Client: A threonine on a helix sits amid the site on this target, a predicted phosphoribosyltransferase from Prochlorococcus.

The target is: MRLLSWEEFNSCVQKIAYLCRDKDFSGVYGVPRGGLCLAVSISHILRIPFLQDPAPNSLVVDDVYETGLTLDTFREIPDVTAFVWLSKVECGWWNAIEVCAPEEWIVFPWEEPLFAKEEEEFYRLNRN

The starting nanobody is: EVQLVESGGGVVQPGGSLRLSCAASGFTFSEYVMAWYRQAAGIERELIASINWLSYTKYVDSVKGRFTISRDNSENTMYLQMNSLRAEDTGLYYCARPVDSRGPLLYWGQGTLVTVSS

Predicted starting complex, target first:
Amino acid sequence: MRLLSWEEFNSCVQKIAYLCRDKDFSGVYGVPRGGLCLAVSISHILRIPFLQDPAPNSLVVDDVYETGLTLDTFREIPDVTAFVWLSKVECGWWNAIEVCAPEEWIVFPWEEPLFAKEEEEFYRLNRN
Amino acid sequence: EVQLVESGGGVVQPGGSLRLSCAASGFTFSEYVMAWYRQAAGIERELIASINWLSYTKYVDSVKGRFTISRDNSENTMYLQMNSLRAEDTGLYYCARPVDSRGPLLYWGQGTLVTVSS
């Protein structure tokens, strides 16, 4: 279990904002729920709308990419850009602040460690 | 309790069409990514199409242009329209609520058999 801090979150948001500074996005959409904290913060820093739905030329953000079952469904949106905090595989069409080991269980700063530990145990026991 | 019930399978000639349905219950269907998997004899199940809560879709290359996934959130139903069917499309087709790394548990239906034979 790897615990991410709010300080690391702020660094992540600042890095995404810096890397995206020259593109005039229509707004940012956070993939619920895990992407919502990133999206709110990026909306403020870049001064772009917080979107209820992704749109053409929008920034789509999420906390982690593993299989792409969710994020890849947004790939065909015209001129969409995708950013995640962590990617468990080498990046393809999306961008990541960090590529991490596939087996790591990540606990994000907005999550409760006790509940995250319970979720990890439940997920591993019920995975098929 | 989560339940996924597939229907619409059958025997069809090459070049034919079938429409599969997946009736979902026991969860808020409109909030989840849903997917179709297929399994040919002696092979592991493979993802063939997925659709998210905003109806954005993804397909594997082997079915792109021939299969169309869709959903009707008011009826808690997902569909797979299969056109231009080929012999290699023969298999057991499963409706699934797949697991993302941080998502809910993976659930499968019982499968519906599609046989493409001349």

How do they meet?

Consultant: Structures and outcomes here are computed, not measured, with each edit's effect inferred from how a model scores the interface. Numbering runs sequentially along each chain. That threonine, target T73, touches binder N52 and Y56 in CDR2, while R102 in CDR3 pairs with target E111.

Client: What do V99R and D100S do in CDR3?

Consultant: Predicted affinity falls, so the start remains the current lead. Binder D100's hydrogen bond to target T70 disappears, and R99, like the valine, only grazes the target. Neither edit is isolated here.

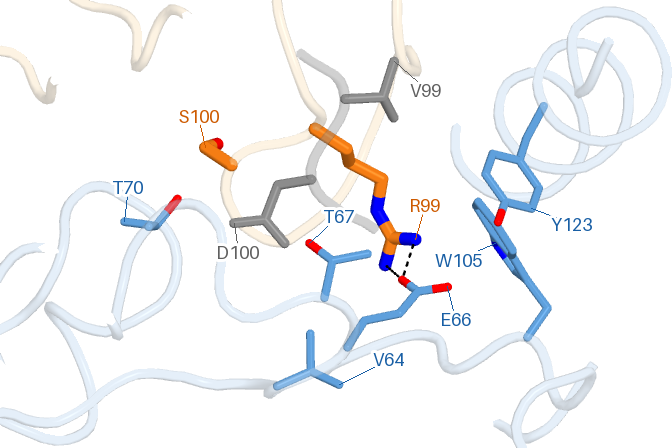
V99R and D100S near target T70 and Y123, with old side chains gray, new ones orange and target residues blue. Only one of the repeated predictions is pictured each time, with dashes for its possible hydrogen bonds; some don't hold up in repeat predictions, and the text doesn't count them.

Client: And W53L and L54T in CDR2, with D100N?

Consultant: That step is far inferior by the score, with no reliable placement. Binder W53 covers target V31, P32 and T70, and L54 meets target Y29, D53 and P54. Smaller side chains may fill this patch poorly, though D100N could contribute.

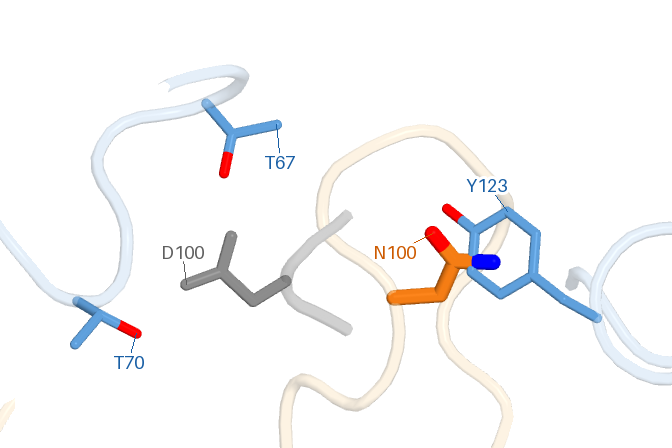
D100N overlaid on the earlier pose, near target T67, T70 and Y123.

Client: What about K58F in CDR2 with P104G in CDR3?

Consultant: The predicted effect is positive, and both edits enter the current lead. A lysine near the like-charged target R75 becomes a ring resting on target D72 and T73, and framework L47 gains target L69. G104 makes no lasting contact, but its flexibility might also matter.

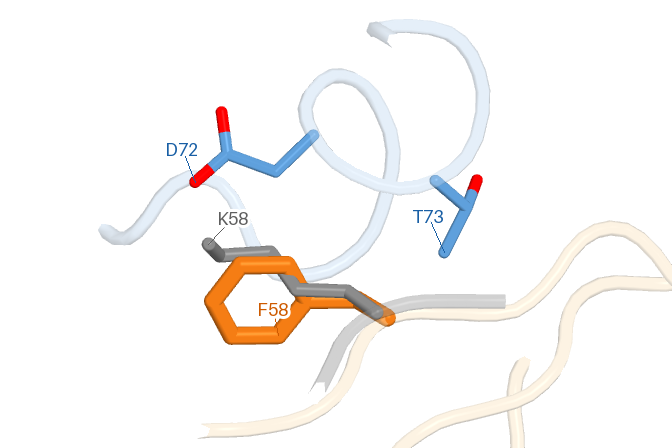
K58F beside target D72 and T73.

Client: How do S50Y in CDR2 and D100L and G103L in CDR3 fare?

Consultant: They are computed to be strongly unfavorable, and the complex becomes uncertain. Binder S50 only brushes target L69 and T73, and G103 has no steady partner. Added bulk may outweigh any relief from removing D100's charge near target D62.

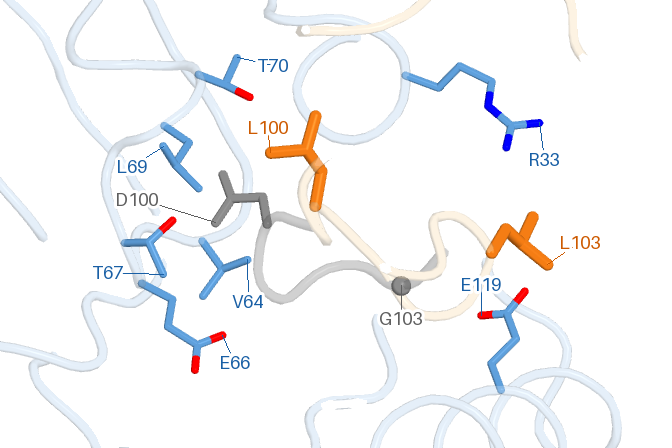
D100L and G103L overlaid on the earlier pose, near target E66, T67 and T70.

Client: And F58E alone?

Consultant: Predicted affinity falls sharply, leaving no dependable pose. Glutamate presumably gives up the ring's packing while bringing negative charge toward target D72.

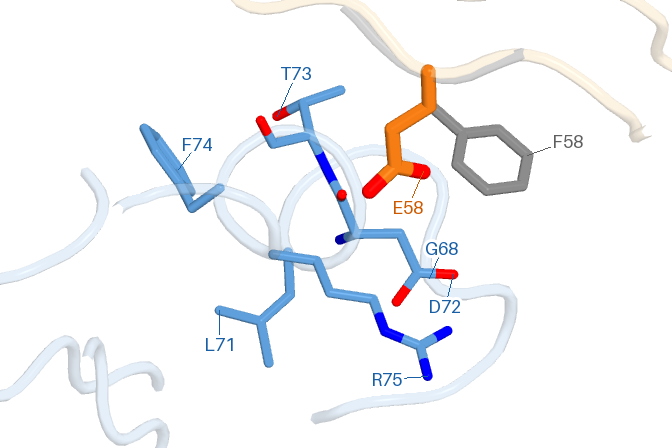
F58E overlaid on the earlier pose, near target D72, T73 and R75.

Client: What does S55G do in CDR2?

Consultant: The score is essentially unchanged, and the current lead keeps serine. Neither residue holds a target contact.

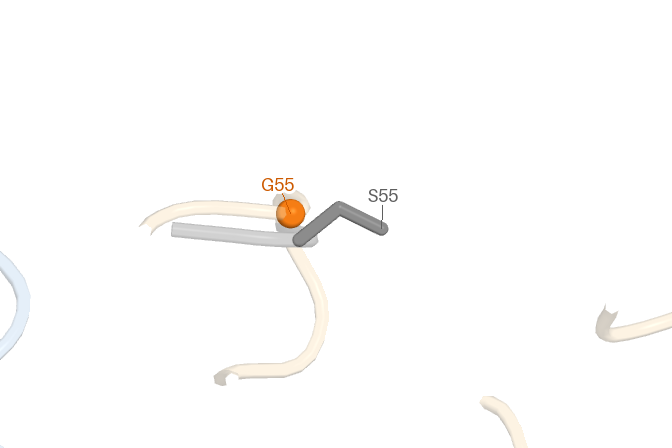
S55G, with no target residue close enough to draw.

Client: What about P98V, V99L and G103Y in CDR3?

Consultant: Predicted affinity rises, and all three carry forward. Y103 lies against target K88 and W105 and hydrogen-bonds to the I106 backbone, where glycine offers nothing. V98 keeps proline's contact with target L69, and L99 has no steady partner. Binder S101 gains hydrogen bonds to target T67 and T70, although CDR2 loses some packing. The benefit may come from the whole loop settling differently.

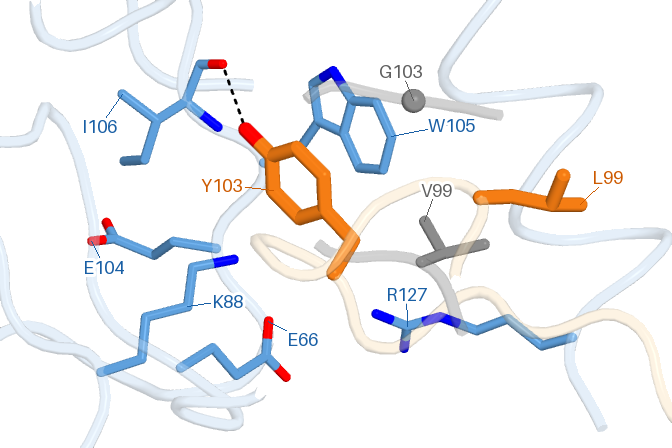
G103Y and V99L near target K88, W105 and I106, with the old binder overlaid on the new pose.

Client: And N52H in CDR2?

Consultant: The predicted effect is strongly negative, with no trustworthy placement. Asparagine both touches and hydrogen-bonds to target T73, and the larger ring probably cannot match that fit.

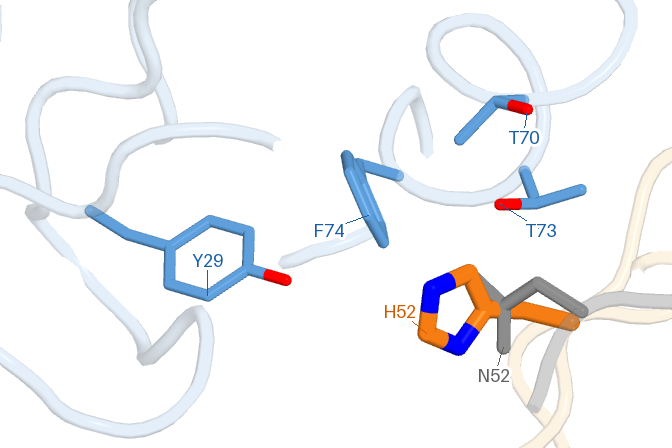
N52H near target T70, T73 and F74.

Client: How about S50Y with its neighbor I51V?

Consultant: This pair is far inferior by the score, and its pose is unresolved. Both original residues merely skim target T73. S50Y appears in two poor variants, suggesting crowding, but never alone.

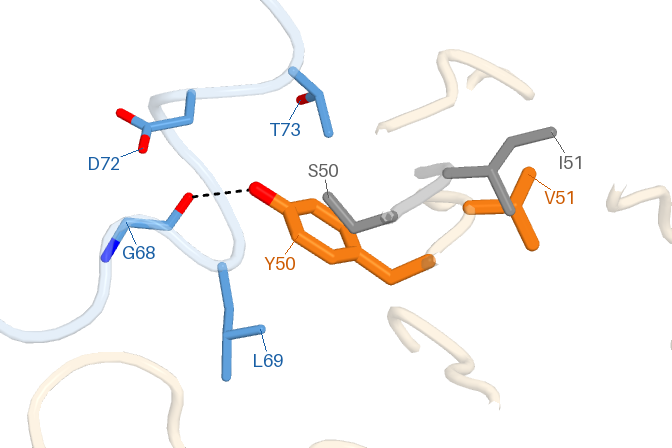
S50Y and I51V near target L69, D72 and T73.

Client: What happens with Y56N in CDR2?

Consultant: Predicted affinity falls. Tyrosine spans target P54, T73, F74 and I77, whereas asparagine reaches only T73. This largely nonpolar patch seems to suit a broad ring.

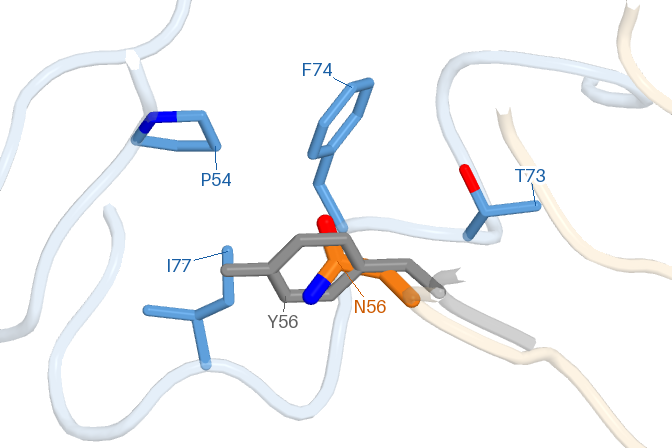
Y56N beside target P54, T73, F74 and I77.

Client: And F58R with Y103Q?

Consultant: The step is computed to be unfavorable. R58 keeps the packing and forms a salt bridge with target E76, but sits near target R75, and binder K64 loses its own bridge to E76. Q103 still touches target W105 but loses K88 and I106, while binder S101's hydrogen bonds vanish. Gains elsewhere, including at binder W53, apparently cannot compensate.

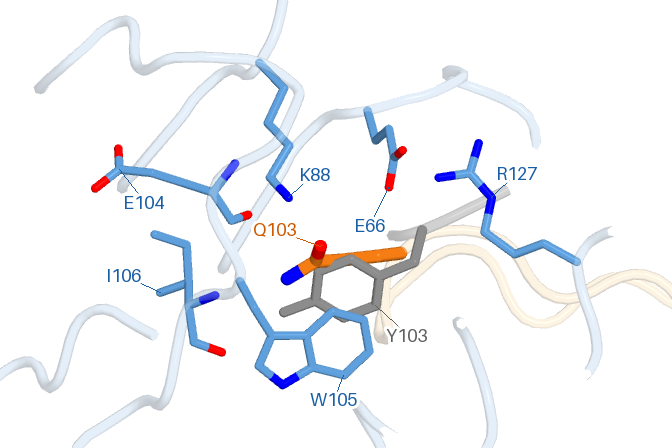
Y103Q near target K88, W105 and I106.

Client: What do N52F and G104E do?

Consultant: Their predicted effect is strongly negative. F52 touches target F74 but loses the T73 hydrogen bond. E104 makes hydrogen bonds to target T67 and G68 that glycine lacks, yet approaches the like-charged E66. The binder shifts and loses packing on target L69 and T70, so the new bonds may cost it the overall fit.

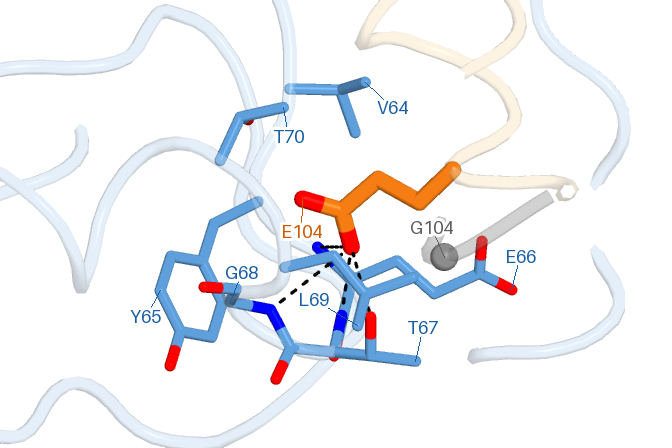
G104E near target E66, T67 and G68, with the old binder overlaid on the new pose.

Client: What about V33G in CDR1, with Y56P and R102K?

Consultant: Predicted affinity falls steeply, and no clear pose emerges. The edits remove the valine on target T70, the tyrosine's broad contact, and the arginine bridging target D63 and E111. Lysine keeps the charge but not arginine's forked tip. Any of these could matter.

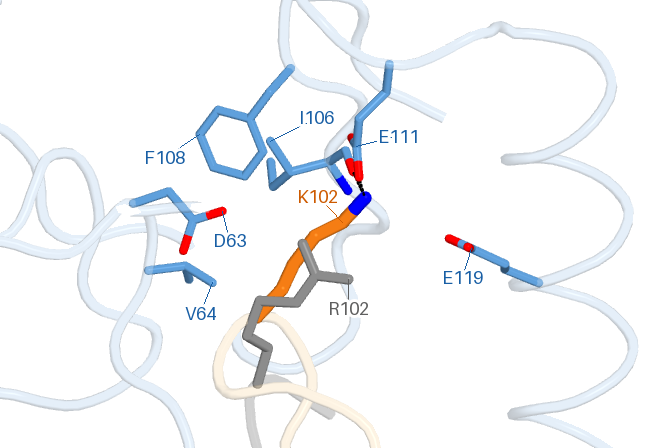
R102K overlaid on the earlier pose, near target D63, V64 and E111.

Client: And D100S alone?

Consultant: It is superior by the score and becomes the current lead. Aspartate has no steady partner by now, whereas serine rests on target Y123. Binder Y103 gains target E120 while losing its I106 bond, and binder W53 regains target V31. Shedding an unpaired charge near an acidic surface may help. The earlier decline with this edit could reflect V99R, or aspartate's hydrogen bond in the starting loop.

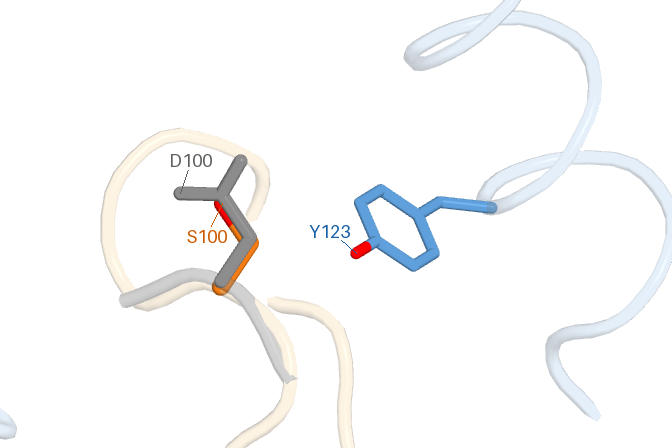
D100S beside target Y123.

Client: How do S101L and G104M fare in CDR3?

Consultant: They are computed to be highly unfavorable, with no reliable placement. Binder S101 hydrogen-bonds to target T70 and, through backbone, to T67. Leucine lacks its hydroxyl, and methionine may crowd a spot where glycine just brushes the target.

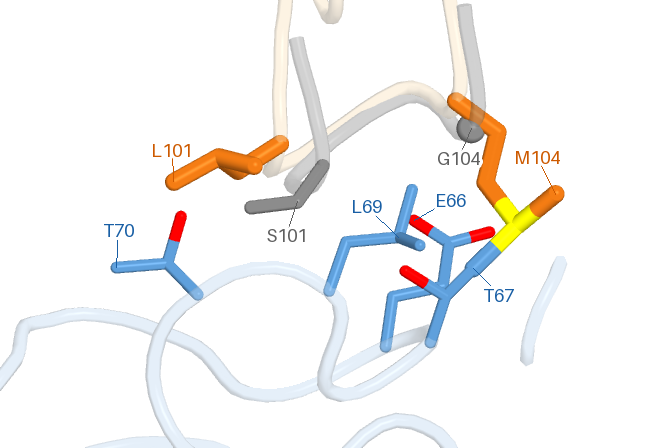
S101L and G104M near target T67, L69 and T70.

Client: Which design comes out best overall?

Consultant: The one carrying K58F, P98V, V99L, D100S, G103Y and P104G. It is far superior to the start by the score, with a confidently predicted interface.

Its sequence is: EVQLVESGGGVVQPGGSLRLSCAASGFTFSEYVMAWYRQAAGIERELIASINWLSYTFYVDSVKGRFTISRDNSENTMYLQMNSLRAEDTGLYYCARVLSSRYGLLYWGQGTLVTVSS

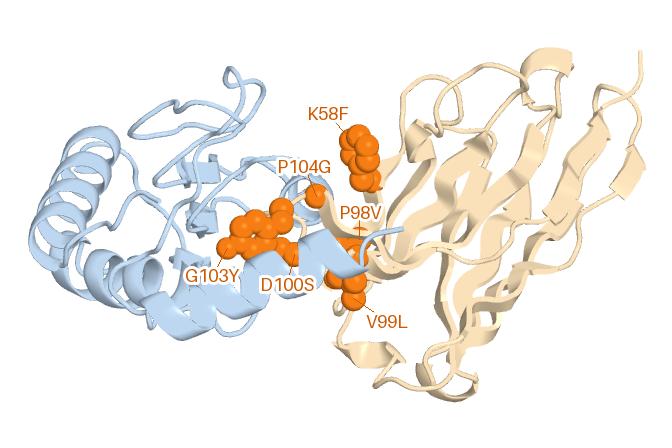
The whole final complex, target pale blue and binder pale orange, with side chains that differ from the start as orange spheres.

Client: So what does this target want from a binder?

Consultant: Around target T73, the predictions favor a compact hydrogen-bonding N52 flanked by aromatic Y56 and F58, each supported by a single edit. They also favor small, neutral S100 in the final loop.

Evidence from grouped edits is less direct. It points to nonpolar V33, W53 and L54 for packing, S101 for hydrogen bonds to target T67 and T70, R102 for target E111, and aromatic Y103, which ends up against target E120 and Y123.

The predictions disfavor larger rings at binder position 52, shrinking 56 and charge at 58, and possibly bulk at 50 or 104.